# Antibody replacements against UPF0367 protein tsr0804

The target is UPF0367 protein tsr0804 from Cyanophyceae: MYTIDLILRHVPMPVSIERKESAAAMAVYQQIQQAMASGTPTFLELTCDRQVGKKLTVLTSEIVAVQMADKDAPSSTISRGGFFAQLVQQTSN

The starting antibody Fv, numbered sequentially along its heavy chain (HC) and light chain (LC): VH: EVQLVQSGAEVKKPGASVKVSCKASGYTFTRHNIHWVRQAPGQGLEWMGRIRIYDGNTNYAQKFQGRVTMTRDTSISTAYMELSRLRSDDTAVYYCARDLFDYWGQGTLVTVSS VL: QSVLTQPPSVSEAPRQRVTISCSGSSSISENSLMHWYQQLPGKAPKLLIYYNNNRPAGVSDRFSGSKSGTSASLAISGLQSEDEADYYCAAFHFSLGEWVFGGGTKLTVL

Computed backbone of the complex, before any changes:
């Protein structure tokens, strides 16, 4: 299971979705990268493989960072004191 | 039934400006981008830039920076592209297109001739 | 020099399969997503494939896309005379901050 985490401007916690397959996770990661760089689309609707029926819509101009990680890898969590967690604190204030 | 309907063909002299309109219907105009893409006769597609309708933010291709202005009027769901200091090699069909170029206008022929 | 390079033309017999290549220069990111458009003579372009391999509603499953590294392919199976058109690849170029189109490929069905 792969996690894709977004840091949003002025939001104190990352928002997350999951994908079962690495190729599907990479595809979503690349879609978010393109949206951040191009400004297209203005809104991005994301779904989650773990929480079926979950829909997350983000204003793409407010995405500050995106991270993809293997949920089962030793250093994959972003919720604990790491660089990504530090970055979330900086952007939420 | 997303539609993008563009203004009619124009004939211009070198040094003039042209402003092409693109009226959107069938979707929430402010939630999407509009791109402008041109195609010279017998040539390929050339991206000119885009406007984010939500806030009016623009991104222009370097080639057109300083000559192109993209605007919108959200009250009438219409985007505009203005190209100034026209020259003969600006003769092309000008298209508007939405987001990932998933919907296109019908094109507007702009002819620049002396 | 084009960032996305396509062959100027390809041809194949009816009912056969053809592929159209799109080769990214070294300046384009391997993370770039490839999109494909069909332009029938005298018409505006139409979206065929987005995000490398997705078909929008209403596009025949005879069309498929793939990407490996910075190179992509559009495949058309069961060729029909209605498939005679120009085909363009497109991607966002991260370093330039611009959308780029390939030069286009004219498909002829013989």
């Amino acid at each position: 299971m792969y996690t894709i985490d977004l840091i949003l401007r002025h939001v104190p916690m990352p928002v997350s979705i999951e994908r079962k397959e690495s190729a599907a996770a990479m595809a979503v990661y690349q879609q978010i990268q393109q949206a951040m760089a191009s400004g297209t689309p203005t809104f991005l609707e994301l779904t989650c493989d773990r929480q079926v029926g979950k829909k997350l819509t983000v204003l793409t101009s407010e995405i500050v960072a995106v991270q993809m990680a293997d949920k089962d890898a030793p250093s994959s969590t972003i919720s604990r004191g790491g660089f990504f967690a530090q970055l979330v604190q900086q952007t939420s204030n | 039934e997303v539609q993008l309907v563009q203004s009619g063909a124009e004939v211009k002299k070198p040094g003039a400006s042209v402003k092409v309109s693109c009226k959107a219907s069938g979707y929430t105009f402010t939630r999407h981008n509009i791109h402008w893409v041109r195609q010279a006769p017998g040539q390929g597609l050339e991206w000119m830039g885009r406007i984010r309708i939500y806030d009016g933010n623009t991104n222009y291709a370097q080639k057109f920076q300083g000559r192109v202005t993209m605007t919108r009027d959200t009250s009438i769901s219409t985007a505009y592209m203005e190209l100034s200091r026209l020259r003969s090699d600006d003769t092309a069909v000008y298209y508007c297109a939405r987001d990932l170029f998933d919907y296109w206008g019908q094109g507007t022929l702009v002819t620049v001739s002396s | 020099q084009s960032v996305l390079t396509q062959p100027p033309s390809v041809s194949e017999a009816p009912r056969q399969r053809v592929t159209i290549s799109c080769s990214g220069s070294s300046s384009i990111s391997e993370n770039s997503l490839m999109h494909w458009y069909q332009q029938l003579p005298g018409k505006a372009p139409k979206l065929l494939i987005y995000y490398n391999n997705n078909r929008p509603a209403g596009v025949s499953d005879r069309f498929s896309g793939s990407k490996s590294g910075t190179s992509a392919s559009l495949a058309i199976s069961g060729l029909q005379s209605e498939d005679e058109a120009d085909y363009y690849c497109a991607a966002f170029h991260f370093s330039l901050g611009e959308w780029v189109f390939g030069g286009g490929t004219k498909l002829t069905v013989l």

Every structure and binding outcome here is a computer prediction, not a measurement.

## HC Arg31 to Leu, LC Leu33 to Thr

What happens when Leu replaces HC Arg31, which rests on the target's Phe43, and Thr replaces LC Leu33, which lies against its Gln30, Gln31 and Gln34?

The mutant ranks worse, so the start remains the working design. Leu still meets Phe43, while Thr trades packing for hydrogen bonds to Gln34. Those bonds may not repay the lost cover over the target's helix.

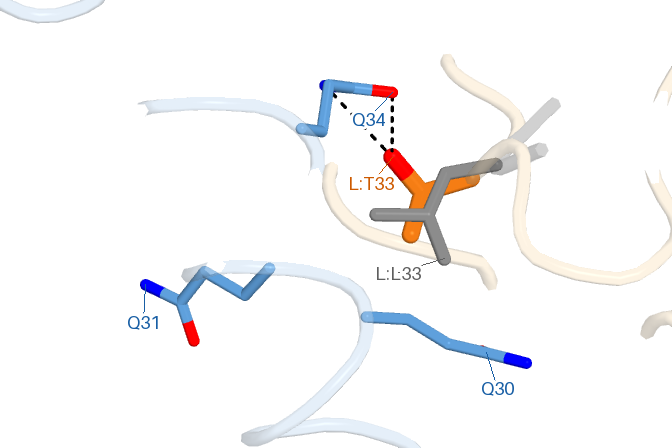
LC Leu33 to Thr beside target Gln30, Gln31 and Gln34, with the old side chain gray, the new orange and the target blue. These views use one predicted model apiece and draw its polar contacts as dashes; the text counts only contacts that most of the models share.

## HC Arg52 to Ile, LC Phe94 to Tyr

HC Arg52 grazes the target's Gly39, Thr42 and Ser61, and LC Phe94 packs against its Gln33, Gln34 and Ala37. How do Ile and Tyr compare?

Predicted affinity is higher, and both enter the working design. Tyr keeps the ring's contacts and adds a hydrogen bond to the Gln34 backbone, while Ile removes a charge that made little contact. Either could explain the gain.

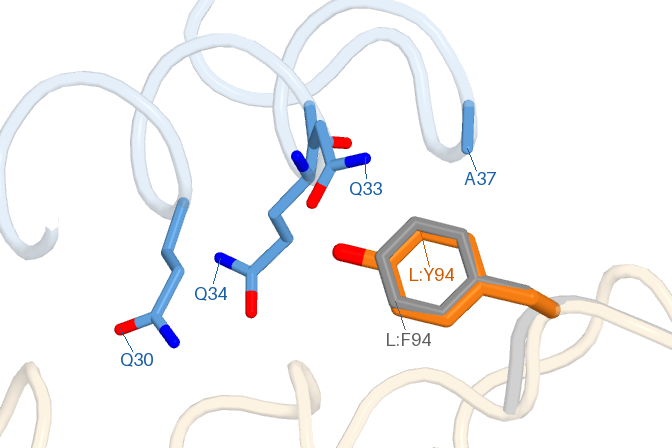
LC Phe94 to Tyr with target Gln30, Gln33, Gln34 and Ala37.

## HC Asn33 to Ala, LC Asn54 to Gln

What if Ala replaces HC Asn33, which hydrogen-bonds to the target's Gly39 backbone, Thr40 and Thr42, and Gln replaces LC Asn54, which has no lasting contact?

This ranks better, and both are kept. Ala gives up those bonds, and Gln stays clear of the target. However, HC Ile52 now packs against Gly39, and HC Asp99 and Leu100 against Pro41. The smaller residue probably lets this target loop settle closer.

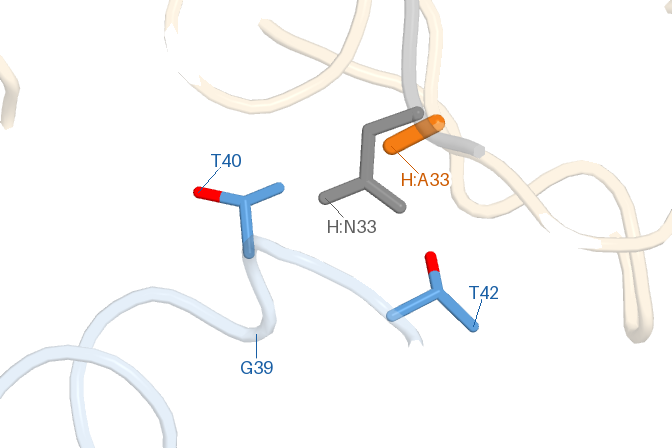
HC Asn33 to Ala with target Gly39, Thr40 and Thr42.

## HC Leu100 to Phe, LC Tyr51 to Asn

HC Leu100 leans on the target's Pro41, and LC Tyr51 on its Gln31. What do Phe and Asn do in their places?

They bring a large predicted loss and are dropped. Phe finds no stable contact, and Asn hardly reaches Gln31. Plausibly one is the wrong shape and the other too short.

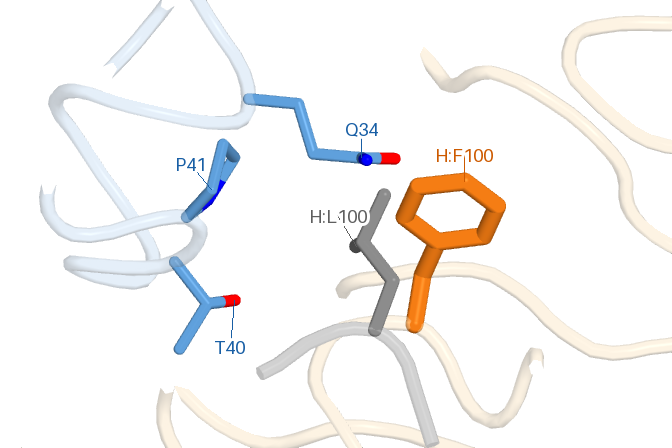
HC Leu100 to Phe with target Gln34, Thr40 and Pro41.

## HC Ala33 to His, LC Tyr94 to Leu

How does the design fare with His for HC Ala33, lightly touching target Thr40 and Thr42, and Leu for LC Tyr94, which covers Gln33, Gln34 and Ala37 and bonds to the Gln34 backbone?

It ranks far worse, and neither is kept. The complex cannot be modelled reliably, so reasons are tentative: His may crowd the loop, and Leu lacks Tyr's ring and hydroxyl.

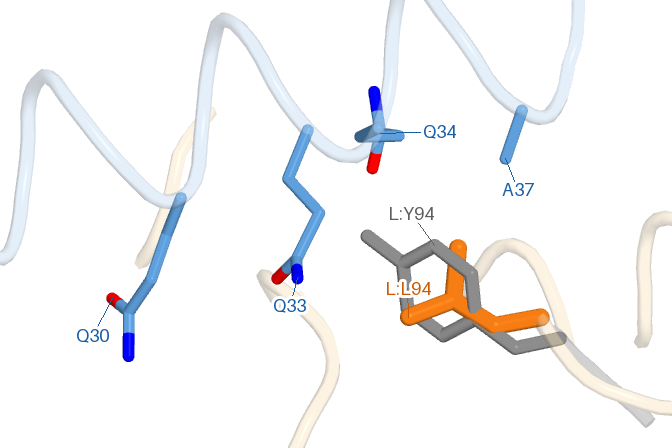
LC Tyr94 to Leu, laid onto the earlier design's pose, with target Gln30, Gln33, Gln34 and Ala37.

## HC His32 to Ala, HC Asp99 to Glu

HC His32 brushes the target's Thr42, and HC Asp99 sits against its Pro41. What comes of Ala and Glu here?

The result is a predicted gain, and this becomes the working design. Glu keeps Pro41 and hydrogen-bonds to Thr42's backbone and side chain, both natural partners for a carboxylate. Ala makes little contact but may leave room for this arrangement.

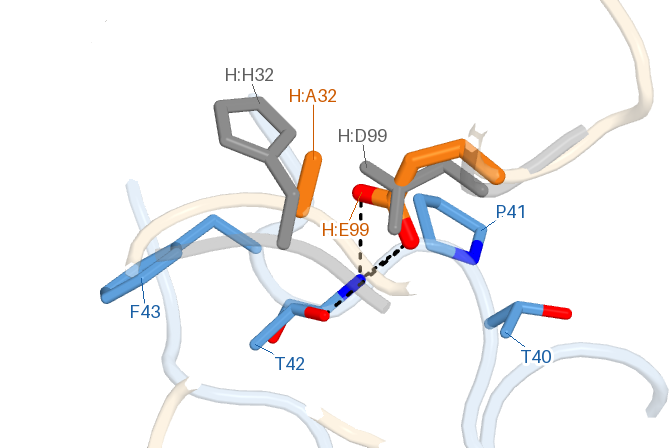
HC Asp99 to Glu and HC His32 to Ala with target Thr40, Pro41, Thr42 and Phe43.

## HC Arg50 to Glu, LC Leu33 to Tyr

What follows from Glu at HC Arg50, which bonds to the target's Ser38 backbone, and Tyr at LC Leu33, against its Gln30, Gln31 and Gln34?

Predicted affinity is much lower, so the working design stands. Glu loses the bond, probably because it cannot donate to a backbone carbonyl. Tyr retains the packing and gains bonds to the Ala27 backbone and Gln34, but LC His35 loses its own bond to Gln34.

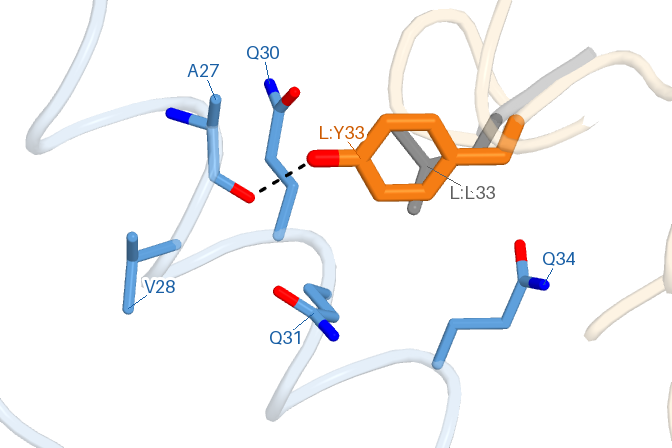
LC Leu33 to Tyr with target Ala27, Val28, Gln30, Gln31 and Gln34.

## HC Ala32 to Asn, LC Phe92 to Gln

HC Ala32 skims the target's Thr42, while LC Phe92 covers its Gln34, Ala37 and Ser38. What is the effect of Asn and Gln?

The mutant ranks far worse and is discarded. Its placement is too uncertain to read contacts from, though a flexible amide is probably a poor substitute for a flat hydrophobic ring.

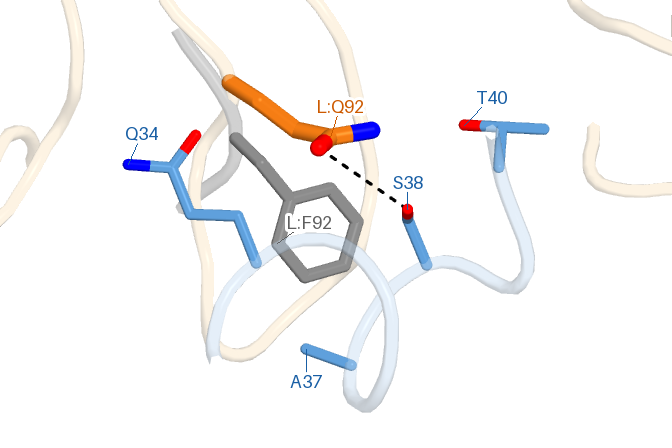
LC Phe92 to Gln with target Gln34, Ala37, Ser38 and Thr40.

## HC Ile52 to Phe, LC Leu33 to Trp

What if Phe replaces HC Ile52, against target Gly39, and Trp replaces LC Leu33, against Gln30, Gln31 and Gln34?

A large predicted loss rules the pair out. Phe still meets Gly39, but Trp misses Gln34. LC Asn31 and His35 lose their bonds to Gln30 and Gln34, suggesting that the added bulk shifts the helix.

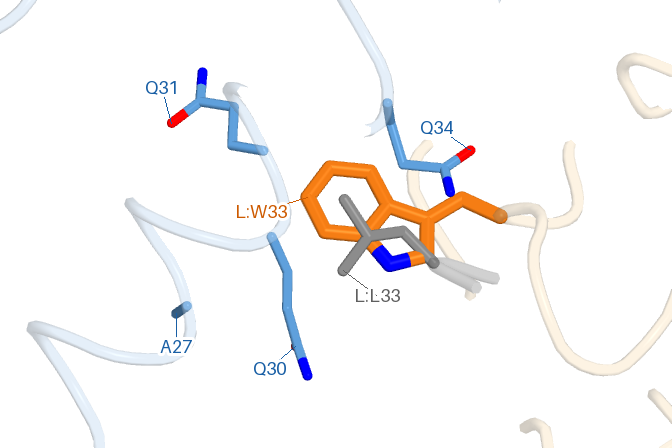
LC Leu33 to Trp with target Ala27, Gln30, Gln31 and Gln34.

## HC His35 to Tyr, HC Glu99 to Lys

HC His35 just reaches the target's Thr40, and HC Glu99 packs against its Pro41 and bonds to Thr42. How do Tyr and Lys fare?

They rank far worse and are left behind. No dependable pose emerges, but Lys cannot accept hydrogen bonds as Glu does, and Tyr may be too large.

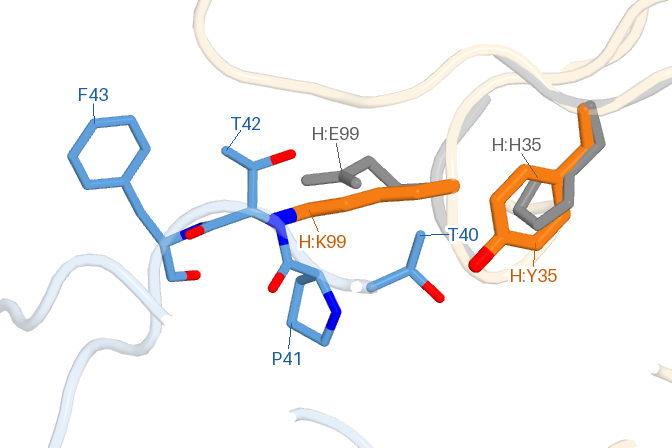
HC Glu99 to Lys and HC His35 to Tyr, laid onto the earlier design's pose, with target Thr40, Pro41, Thr42 and Phe43.

## LC Asn31 to Tyr, LC Leu33 to Ile

What happens with Tyr for LC Asn31, bonded to target Gln30, and Ile for LC Leu33, against Gln30, Gln31 and Gln34?

Predicted affinity is about unchanged, and the working design stays. Ile preserves Leu's contacts, while Tyr only grazes Gln30 and Gln33. The bond from Asn therefore looks dispensable.

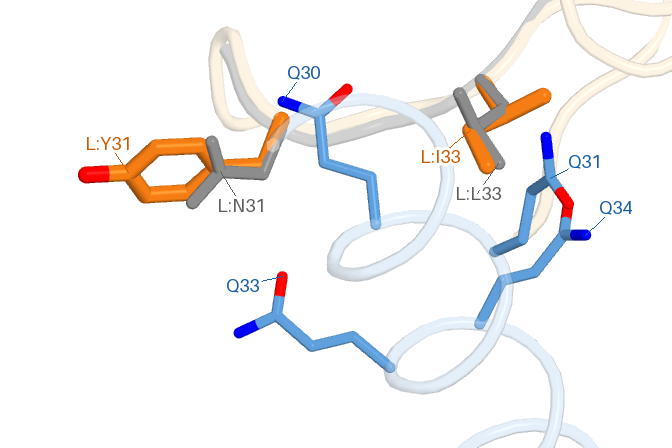
LC Leu33 to Ile and LC Asn31 to Tyr with target Gln30, Gln31, Gln33 and Gln34.

## LC Tyr51 to Thr, LC Trp99 to Phe

LC Tyr51 rests on the target's Gln31, and LC Trp99 on its Gln34 and Ser38. Where do Thr and Phe leave the design?

It ranks worse, and neither carries forward. Thr loses Gln31, Phe retains only Ser38, and LC His35 no longer bonds to Gln34. The smaller side chains likely leave the helix underpacked.

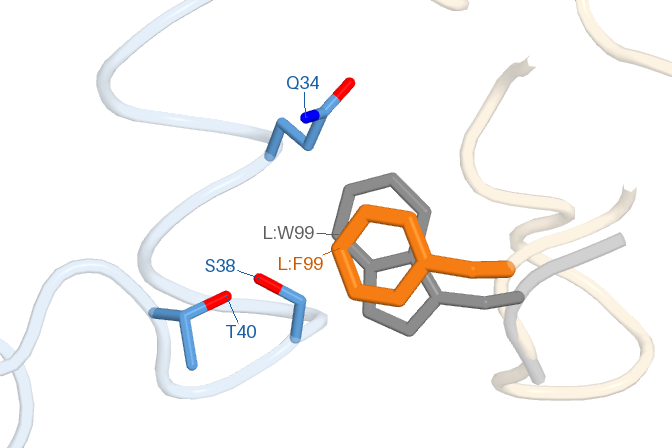
LC Trp99 to Phe with target Gln34, Ser38 and Thr40.

## HC Ala33 to Val, HC Ile52 to Phe

How does Val serve for HC Ala33, whose backbone now bonds to target Thr42, alongside Phe for HC Ile52, against Gly39?

Predicted affinity is far lower, and both are dropped. Each keeps its contact, but HC Arg50 loses Ser38, HC Tyr54 loses Leu59 and HC Leu100 slips from Pro41 to Thr40. Extra volume seems to displace the loop.

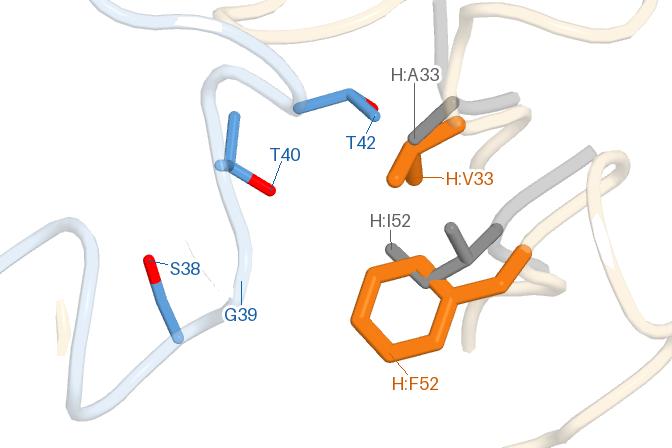
HC Ile52 to Phe and HC Ala33 to Val with target Ser38, Gly39, Thr40 and Thr42.

## HC Ile52 to Ala, LC Leu33 to Met

HC Ile52 meets the target's Gly39, and LC Leu33 its Gln30, Gln31 and Gln34. What do Ala and Met bring?

The predicted loss is large, so the working design holds. Ala appears too short to reach Gly39. Met swaps packing on Gln34 for a bond from its backbone, and HC Leu100 again leaves Pro41.

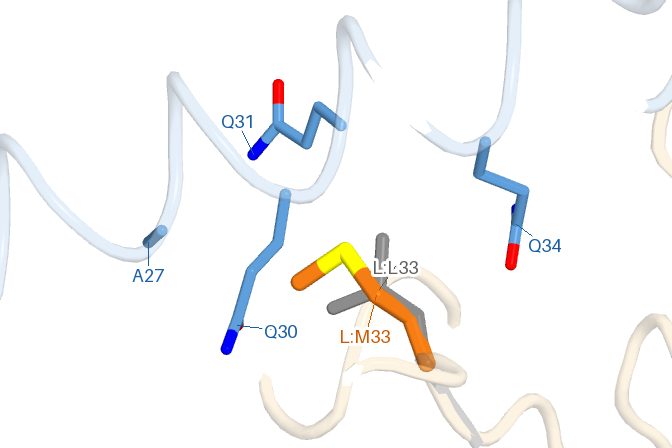
LC Leu33 to Met with target Ala27, Gln30, Gln31 and Gln34.

## HC Arg50 to Tyr, HC Glu99 to Asp

What if Tyr replaces HC Arg50, bonded to the target's Ser38 backbone, and Asp replaces HC Glu99, engaged with its Pro41 and Thr42?

The mutant ranks far worse and is set aside. Both preserve those interactions, and Tyr adds packing on Ser38 and Thr40. HC Ile52 loses Gly39 and LC Trp99 loses Gln34, but the contacts do not clearly explain so large a drop.

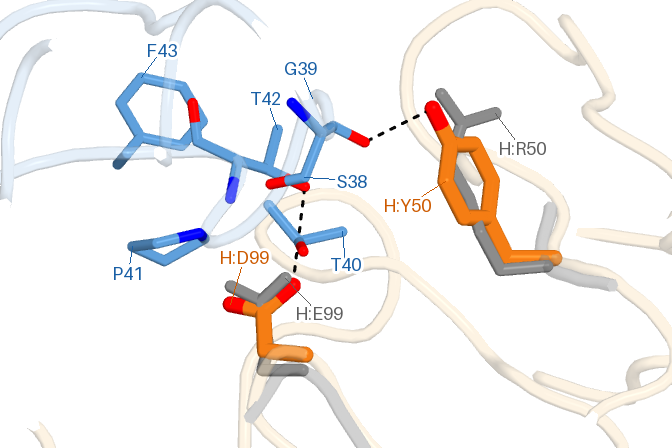
HC Glu99 to Asp and HC Arg50 to Tyr with target Ser38, Gly39, Thr40, Pro41, Thr42 and Phe43.

## HC Arg31 to Asn, LC Leu33 to Ile

HC Arg31 lies on the target's Phe43, and LC Leu33 on its Gln30, Gln31 and Gln34. How do Asn and Ile compare?

They rank about level and are not adopted. Asn still meets Phe43, so that contact seems not to need a charge. Ile keeps Gln30 and Gln31, though not Gln34.

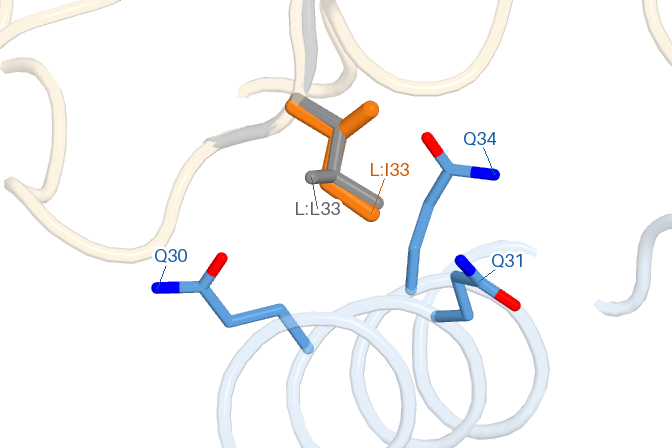
LC Leu33 to Ile with target Gln30, Gln31 and Gln34.

## HC Glu99 to Asp, LC Trp99 to Leu

What results from Asp for HC Glu99, engaged with target Pro41 and Thr42, and Leu for LC Trp99, against Gln34 and Ser38?

Predicted affinity is lower, and the working design remains. Asp keeps Pro41 and the Thr42 backbone bond but loses the side-chain bond. Leu falls out of contact, and LC His35 releases Gln34. Either shortening could be responsible.

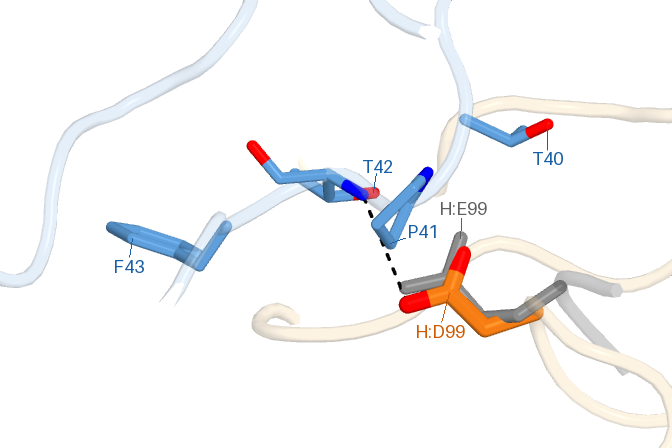
HC Glu99 to Asp with target Thr40, Pro41, Thr42 and Phe43.

## What does this target want from a binder?

The best design carries HC His32 to Ala, Asn33 to Ala, Arg52 to Ile and Asp99 to Glu, with LC Asn54 to Gln and Phe94 to Tyr. It ranks far better than the start, and its interface is modelled with confidence.

Its sequence is: VH: EVQLVQSGAEVKKPGASVKVSCKASGYTFTRAAIHWVRQAPGQGLEWMGRIIIYDGNTNYAQKFQGRVTMTRDTSISTAYMELSRLRSDDTAVYYCARELFDYWGQGTLVTVSS VL: QSVLTQPPSVSEAPRQRVTISCSGSSSISENSLMHWYQQLPGKAPKLLIYYNNQRPAGVSDRFSGSKSGTSASLAISGLQSEDEADYYCAAFHYSLGEWVFGGGTKLTVL

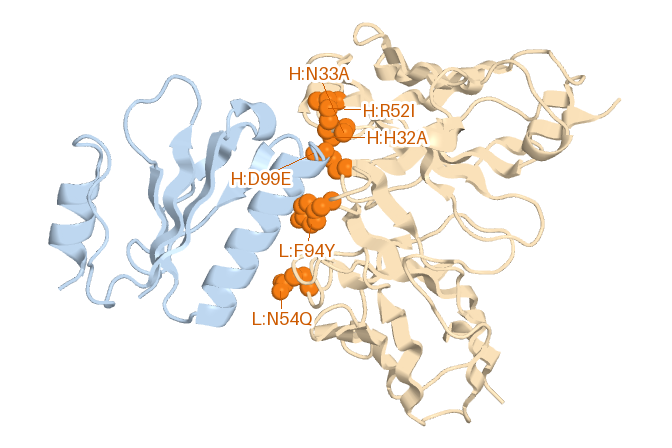
The final complex, with the target pale blue, the binder pale orange and side chains that differ from the start as orange spheres.

Because replacements came in pairs, preferences at single positions are inferences. Along the target's helix from Gln30 to Ser38, the predictions favor aromatic cover from LC Tyr51, Phe92, Tyr94 and Trp99, with Leu or Ile at LC position 33. LC His35 and Tyr94 add hydrogen bonds to Gln34.

Around the target's Gly39 to Thr42 loop, they favor a close fit: small Ala at HC positions 32 and 33, Ile52 against Gly39, Leu100 against Pro41, Glu99 bonding to Thr42 and Arg50 bonding to the nearby Ser38 backbone. HC Tyr54 and Arg31 cover the target's Leu59 and Phe43, although position 31 appears tolerant on both chains.

The predictions argue against crowding the loop, shrinking the LC aromatics, putting a ring at LC position 33, or reversing the charge of HC Arg50 or Glu99. They also caution against judging a replacement by its hydrogen bonds alone, since its neighbors' packing can change too.